# Nanobody design against a Flavobacteriaceae YCII-related domain-containing protein

Target sequence: MFIINFNFVKPIEEVNRFTEDHRNYISEQYNTGKFIIGGPKSPRTGGIVIANCDSKEEVYEILDKDPLIQKEVAEYSIIEFTPVMSTTDLNHYHQ

Starting nanobody (VHH) sequence: EVQLVESGGGLVKPGGSLRLSCAASGRTISDYNMAWFRQAPGKEREFVSAIRPTGLTSYADSVKGRFTISRDNAKNSLYLQMNSLRAEDTAVYYCAANNGYGTVRNEGDYEYWGQGTLVTVSS

Predicted complex (target, then binder):
Amino acid sequence: MFIINFNFVKPIEEVNRFTEDHRNYISEQYNTGKFIIGGPKSPRTGGIVIANCDSKEEVYEILDKDPLIQKEVAEYSIIEFTPVMSTTDLNHYHQ
Amino acid sequence: EVQLVESGGGLVKPGGSLRLSCAASGRTISDYNMAWFRQAPGKEREFVSAIRPTGLTSYADSVKGRFTISRDNAKNSLYLQMNSLRAEDTAVYYCAANNGYGTVRNEGDYEYWGQGTLVTVSS
């Protein structure tokens, strides 16, 4: 599984120009089950998403099509981890 | 254990063009984020351009439209085509690589660096 760390690289006013397109794109990744949970950071310097992708290459293919990434108003880093503990609702992700 | 060697630096007139090359060895670069950074005298090193494993490119605002990053995976090489050069482009240019988990703009996320090649833009 992956933690995706988004960071804005432009002022929030410029980022907001693409927020609707970004939200629509991200919503589709939740609908397919590739993204599990996510939201804005506090302070709002970017966002966090937990993803259930098969590889880091799949994560790149998804993220590099994100409107915020394509328009160069955000960038990302990723952390790979092995899910071994969770609440009951999430134990089907355990490896 | 990636080794990076830059070449193609030199003296060029304003408005001129120059192409930098970065030969990689030790590992194939196809899975790496590859980038160019530069450092002008008395200034901090700054991001210039990057290319991801997917082929997605990124540019600093100051070079967008003038510089083009490219990669040839068969030659294990990275390139920077620099057009419409200006005096403020004078710097040592560095090739860098990271393992694909870090960001592309932050120099602290890059673990492999070349020695740099000097570009001087002067009339």
């Amino acid at each position: 599984m992956f933690i995706i760390n988004f960071n804005f690289v432009k002022p929030i006013e410029e980022v907001n120009r693409f927020t609707e397109d970004h939200r629509n794109y991200i919503s589709e990744q939740y609908n397919t089950g590739k993204f599990i949970i996510g939201g804005p950071k506090s302070p709002r310097t970017g966002g966090i998403v937990i993803a259930n992708c098969d590889s880091k290459e799949e994560v790149y293919e998804i993220l590099d099509k994100d409107p915020l990434i394509q328009k160069e108003v955000a960038e990302y880093s990723i952390i790979e981890f092995t899910p071994v503990m969770s609440t009951t609702d999430l134990n089907h992700y355990h490896q | 254990e990636v080794q990076l060697v830059e070449s193609g630096g030199g003296l060029v007139k304003p408005g001129g063009s120059l192409r930098l090359s970065c030969a990689a060895s030790g590992r194939t670069i196809s899975d790496y984020n590859m980038a160019w950074f530069r450092q002008a005298p008395g200034k901090e090193r700054e991001f210039v351009s990057a290319i991801r494993p997917t082929g997605l490119t990124s540019y600093a605002d100051s070079v967008k439209g003038r510089f083009t990053i490219s990669r040839d995976n068969a030659k294990n090489s990275l390139y920077l085509q620099m057009n419409s050069l200006r005096a403020e482009d004078t710097a040592v240019y560095y090739c860098a690589a990271n393992n694909g988990y870090g960001t592309v703009r932050n120099e602290g996320d890059y673990e492999y660096w070349g020695q740099g090649t000097l570009v001087t833009v002067s009339s």

The site on this YCII-related protein spans a helical surface (including K56, Y60 and D64), a strand (E75 to E80) and loop residues K10 and E72. The binder's CDR2 lies mainly against the helical surface, while its CDR3 runs from there along the strand. Binder framework residues D61 and K64 form salt bridges with target K10 and E72, respectively. Numbering is sequential along each chain and follows no antibody scheme.

Nothing here is measured: all structures and effects on binding are computed predictions. Each trial mutates the reference, meaning the best binder so far.

## Trial 1: T103Q

Binder T103, in CDR3, rests against target E75 and S77. Relative to the reference, T103Q probably binds about the same.

The glutamine keeps both contacts and hydrogen-bonds to target N7, while binder V104 gains a backbone hydrogen bond to target E75. The cost of desolvating and ordering a flexible polar side chain may cancel these gains. The reference is unchanged.

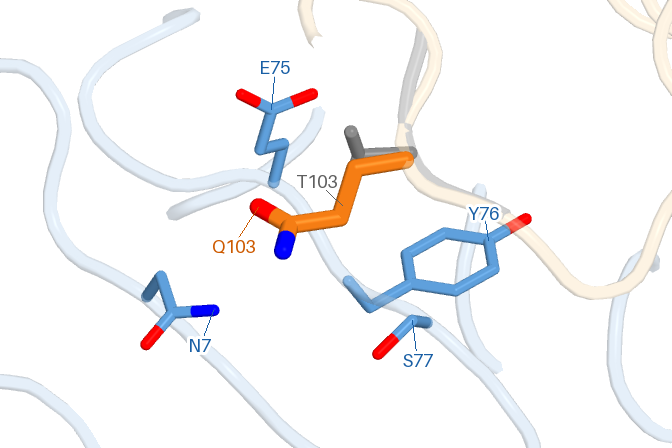
T103Q, with the old side chain in gray, the new one in orange, and target N7, E75, Y76 and S77 in blue. Here and below, any dashes link polar atoms that lie close in one sampled model; the discussion ignores those that don't recur across predictions.

## Trial 2: S58G

Binder S58, in CDR2, only grazes target E72. The read on S58G is a probable gain in affinity.

Glycine makes equally little contact, so the contacts do not explain the gain, though a freer backbone might help CDR2 settle. S58G is carried forward in the new reference.

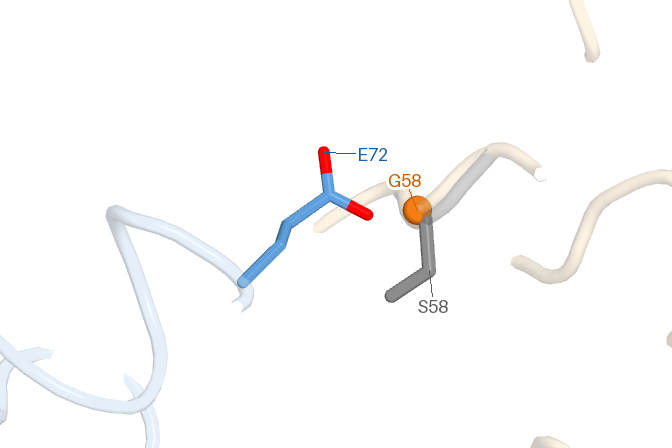
S58G beside target E72.

## Trial 3: Y101R

Binder Y101 lies against target K56 and I78, shares a backbone-to-backbone hydrogen bond with I78, and hydrogen-bonds to target E80. It is changed to arginine, and the predicted outcome is a decline in binding.

The arginine loses these contacts and merely brushes target Y60. Binder N99 also loses its backbone hydrogen bond to target K56. A positive charge near that lysine may push the loop out of place. Y101 stays.

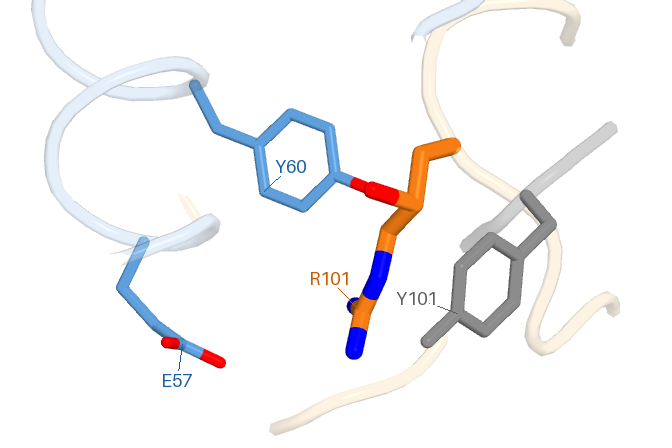
Y101R with target E57 and Y60, the old binder overlaid on the new pose.

## Trial 4: Y59H

Binder Y59, in CDR2, makes a backbone hydrogen bond to target E72. For Y59H, predicted binding is steady.

Histidine makes the same bond, which plausibly depends little on which ring the side chain carries. The reference keeps Y59.

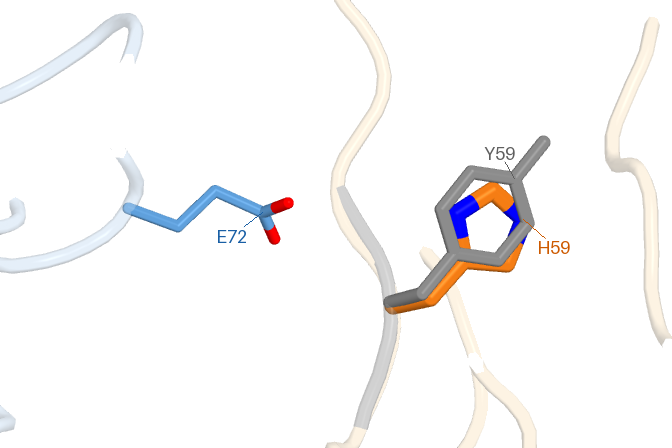
Y59H beside target E72.

## Trial 5: R52N

Binder R52, in CDR2, forms a salt bridge with target D64 and lies against target Y76, to which it also hydrogen-bonds. Predicted binding by the R52N variant trails that of the reference by a wide margin.

The variant cannot be placed reliably on the target. Asparagine is probably too short to span helix and strand as arginine does. R52 stays.

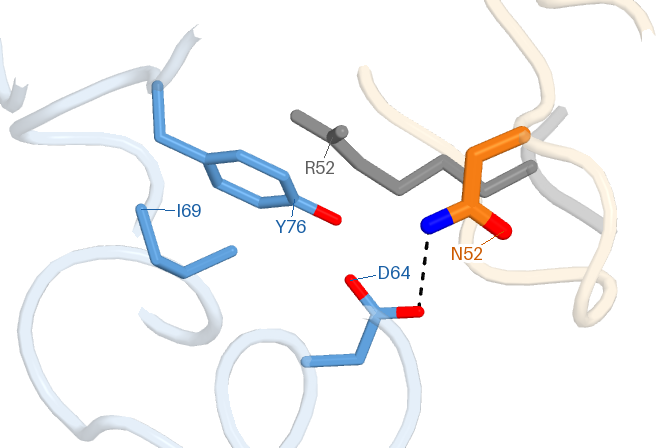
R52N with target D64, I69 and Y76.

## Trial 6: L56H and G102A

Binder L56, in CDR2, rests on target D64, while binder G102, in CDR3, skims target Y76 and S77. Following L56H and G102A, the modelled complex shows severely impaired binding.

No dependable pose emerges. Histidine may be a poor substitute for the aliphatic leucine, or alanine may disturb CDR3, but their effects cannot be separated. Neither is kept.

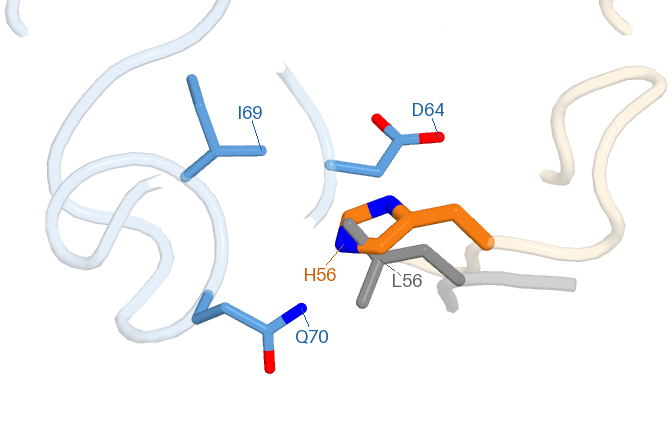
L56H with target D64, I69 and Q70.

## Trial 7: G102V

Binder G102, with its light touch on target Y76 and S77, is now mutated alone. Relative to the reference, G102V probably binds far worse.

Valine touches the same residues just as lightly. Binder V104 gains a backbone hydrogen bond to target E75, and binder N99 loses its own to target K56. This exchange hardly explains so large a loss; a β-branched residue may strain the loop here. The mutation is dropped.

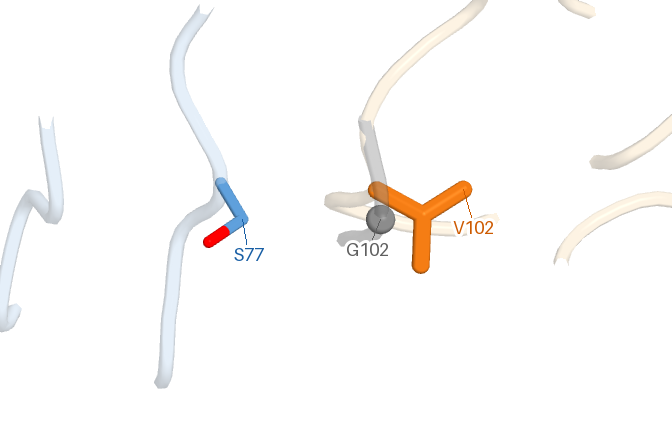
G102V beside target S77.

## Trial 8: R52I

Binder R52 links target D64 and Y76 through charge, hydrogen bonding and packing. The read on R52I is a probable large loss in affinity.

The pose is too uncertain to assign contacts. Isoleucine is short, branched and nonpolar, so it likely supplies neither the reach nor the polar interactions of arginine. The reference stands.

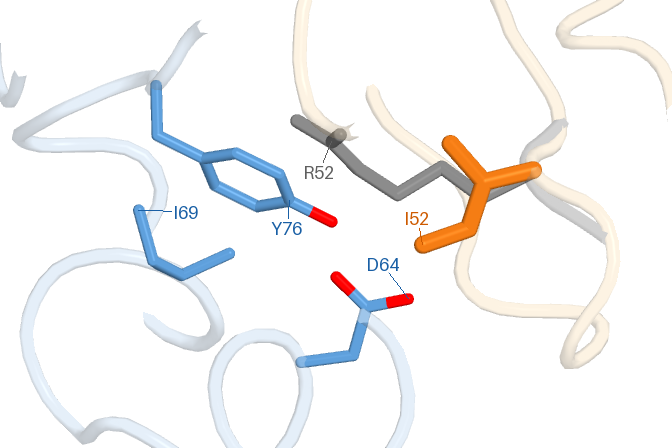
R52I overlaid on the earlier design's pose, with target D64, I69 and Y76.

## Trial 9: L56R

Binder L56 sits against target D64 on the helical surface. It is changed to arginine, and the predicted outcome is a steep decline in binding.

No convincing binding arrangement is found. Although a positive charge might seem to suit the nearby aspartate, the position appears to prefer a compact nonpolar side chain. A second arginine could also crowd or repel binder R52, which already engages target D64. L56 stays.

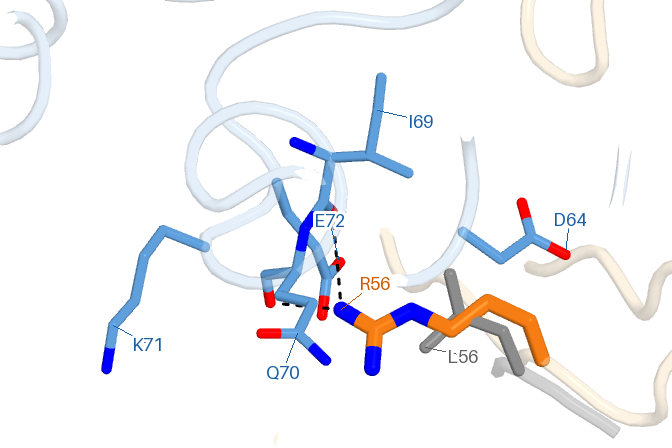
L56R with target D64, I69, Q70, K71 and E72.

## Trial 10: V104P and G108K

In the binder's CDR3, V104 grazes target E75, and G108 has no consistent contact with the target. For V104P with G108K, predicted binding is much lower.

Proline sits more closely against target E75, while the lysine finds no lasting partner. Proline restricts the backbone and removes its amide hydrogen, and replacing glycine could also reshape the loop, so either mutation may be responsible. Both are dropped.

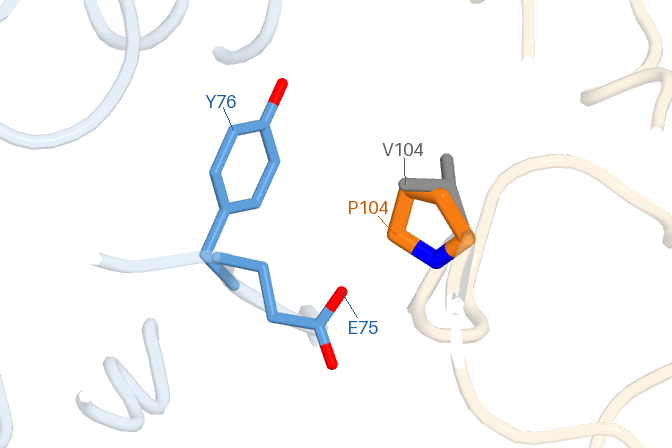
V104P with target E75 and Y76.

## Trial 11: L56F and G58Y

Binder L56 contacts target D64, and binder G58 lies just within reach of target E72. Predicted binding by the variant carrying L56F and G58Y falls far behind that of the reference.

Its position on the target is unresolved. Two aromatic rings may overcrowd this side of CDR2, which would fit the earlier preference for glycine at 58, but neither mutation is tested alone. The reference keeps L56 and G58.

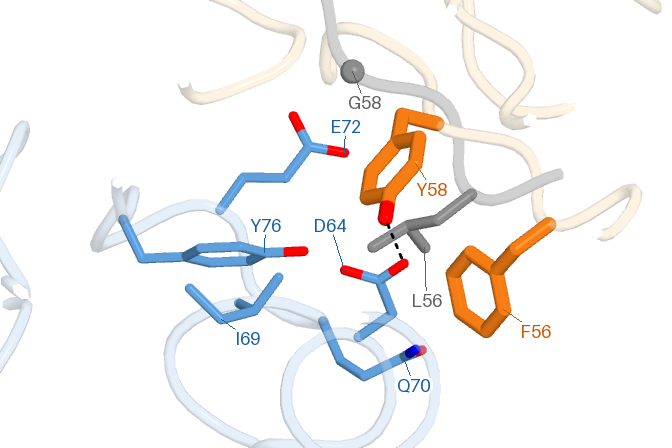
L56F and G58Y with target D64, I69, Q70, E72 and Y76.

## Trial 12: Y101N

Binder Y101 contacts target K56, I78 and E80, and pairs with the backbone of I78. Following Y101N, the modelled complex shows essentially unchanged binding.

Asparagine preserves the backbone pairing and hydrogen-bonds to target K56, while binder V104 gains a backbone hydrogen bond to target E75. These may offset the lost ring contacts and the lost bond to target E80. Taken with Y101R, this suggests that the backbone pairing matters more than the ring. Y101 stays.

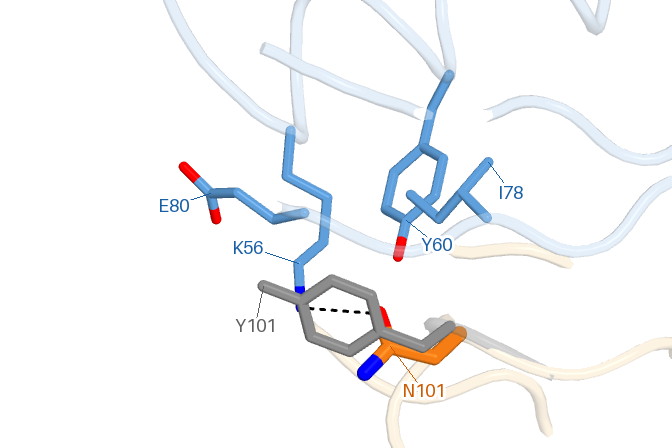
Y101N with target K56, Y60, I78 and E80.

## Trial 13: R52L

Leucine replaces binder R52, the partner of target D64 and Y76. Relative to the reference, R52L probably binds far worse.

There is no trustworthy pose to inspect. Leucine lacks the β-branch of isoleucine yet also fares poorly, which points to the missing length and guanidinium group as the likelier cause. R52 is retained.

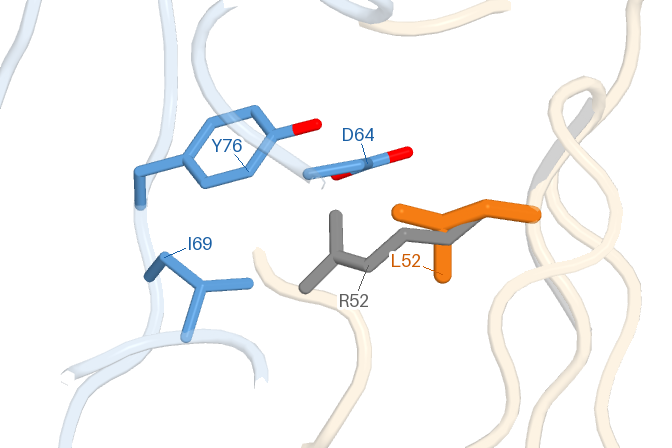
R52L overlaid on the earlier design's pose, with target D64, I69 and Y76.

## Trial 14: R52W

Tryptophan takes the place of binder R52 between target D64 and Y76. The read on R52W is probably a major loss in affinity.

The variant settles into no clear pose. Tryptophan offers bulk and a hydrogen-bond donor, but its rigid, neutral ring apparently cannot stand in for a flexible chain with a charged tip. The reference is unchanged.

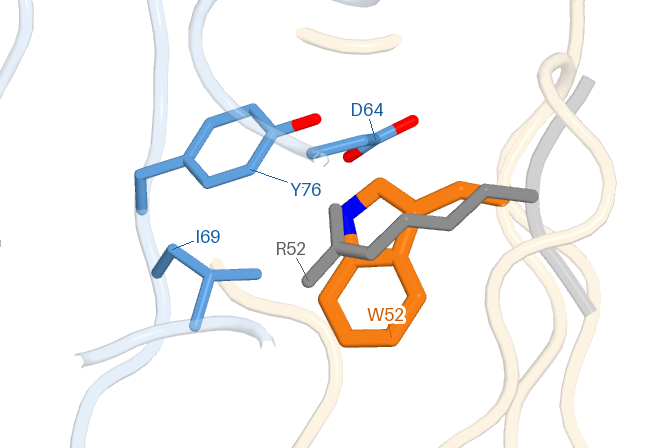
R52W with target D64, I69 and Y76.

## Trial 15: G100I

Binder G100, in CDR3, makes a backbone hydrogen bond to target Y60. It is changed to isoleucine, and the predicted outcome is a decline in binding.

Isoleucine holds no stable target contact. Binder N99 loses its backbone bond to target K56, and binder Y101 its hydrogen bonds to target I78 and E80. New contact between binder Y101 and target Y60, and a salt bridge from binder R105 to target E75, apparently fail to compensate. A bulky side chain here probably shifts the loop off the strand. G100 stays.

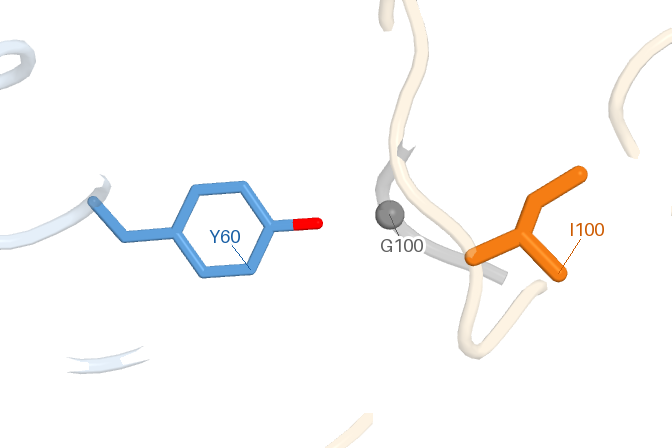
G100I beside target Y60.

## Trial 16: P53I

Binder P53, in CDR2, leans on target Y60. For P53I, predicted binding is higher.

Isoleucine meets the same tyrosine, and the gain comes even though binder N99 loses its backbone bond to target K56. The contacts alone do not explain it, but a larger hydrophobic side chain may cover the ring better, or removing proline may relax CDR2. P53I joins S58G in the reference.

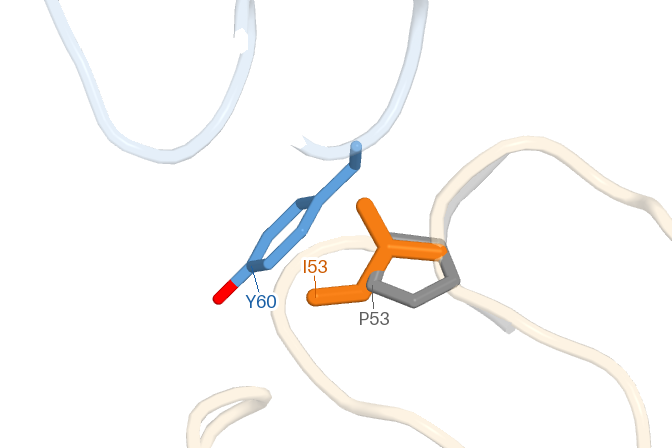
P53I beside target Y60.

## Trial 17: G100L

Binder G100 still makes its backbone hydrogen bond to target Y60. Predicted binding by the G100L variant lags far behind that of the reference.

Leucine only brushes that tyrosine, and binder Y101 again loses its backbone pairing with target I78. Both bulky replacements break this pairing, suggesting that glycine lets the loop lie close enough to form it. G100 is retained.

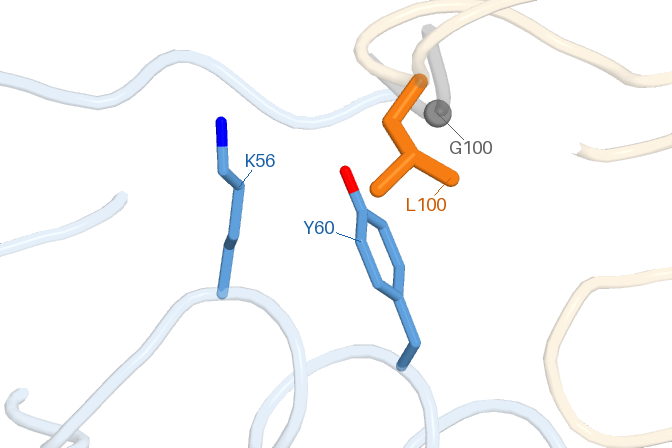
G100L with target K56 and Y60.

## Trial 18: G102K and T103M

Binder G102 skims target Y76 and S77, and in this reference binder T103 rests on target E75. Following G102K and T103M, the modelled complex shows improved binding.

The lysine makes only the same glancing contacts, whereas methionine spreads across target N5, F6, N7, E75, Y76 and S77. Binder R52 loses its salt bridge to target D64, and binder T54 its contact with target E61. Broader packing across the strands is a plausible source of the gain, but neither mutation is isolated. Both are carried forward.

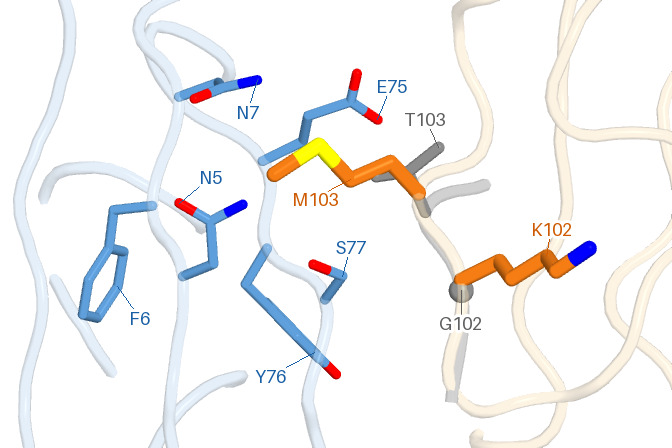
T103M and G102K with target N5, F6, N7, E75, Y76 and S77.

## Trial 19: M103W

Binder M103 covers target N5 to N7 and E75 to S77. Relative to the reference, M103W probably binds far worse.

Tryptophan touches the same residues, so the contacts leave the loss unexplained. A rigid indole may fit poorly on a surface to which methionine can mould itself. M103 stays.

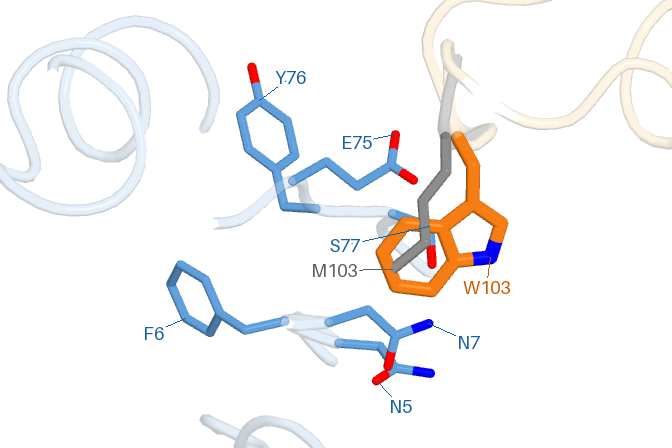
M103W with target N5, F6, N7, E75, Y76 and S77.

## The final design

The best design is the reference from trial 18, carrying P53I, S58G, G102K and T103M. It is predicted to bind far better than the starting nanobody, and its interface is modelled with confidence.

Final sequence: EVQLVESGGGLVKPGGSLRLSCAASGRTISDYNMAWFRQAPGKEREFVSAIRITGLTGYADSVKGRFTISRDNAKNSLYLQMNSLRAEDTAVYYCAANNGYKMVRNEGDYEYWGQGTLVTVSS

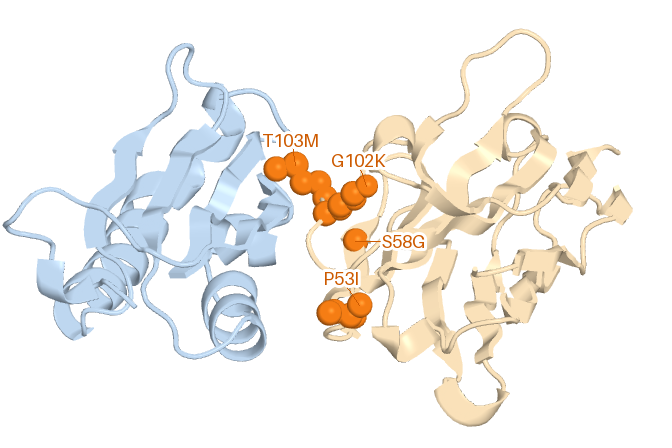
The whole final complex, with the target in pale blue, the binder in pale orange, and side chains that differ from the start as orange spheres.

## What this target wants from a binder

In the binder's CDR2, the predictions favor arginine at 52 against target Y76. Every replacement tried is predicted to bind far worse, yet the final design lacks the salt bridge to target D64, so reach and hydrogen bonding probably matter alongside charge. They also favor isoleucine at 53 against target Y60, leucine at 56 against target D64, and glycine at 58. Position 59 bonds through the backbone and accepts tyrosine or histidine.

In CDR3, they favor glycine at 100 and a neutral residue at 101, tyrosine or asparagine, that preserves backbone pairing with target I78. Flexible methionine at 103, tested alongside lysine at 102, covers the target's strands. Binder T54, D61, K64 and R105 add polar contacts to the interface, but their importance is untested.

The predictions argue against replacing binder R52, and against arginine at 56 or 101, bulk at 100, valine at 102 and tryptophan at 103. The pairs L56H with G102A, L56F with G58Y, and V104P with G108K are also disfavored, though only as combinations.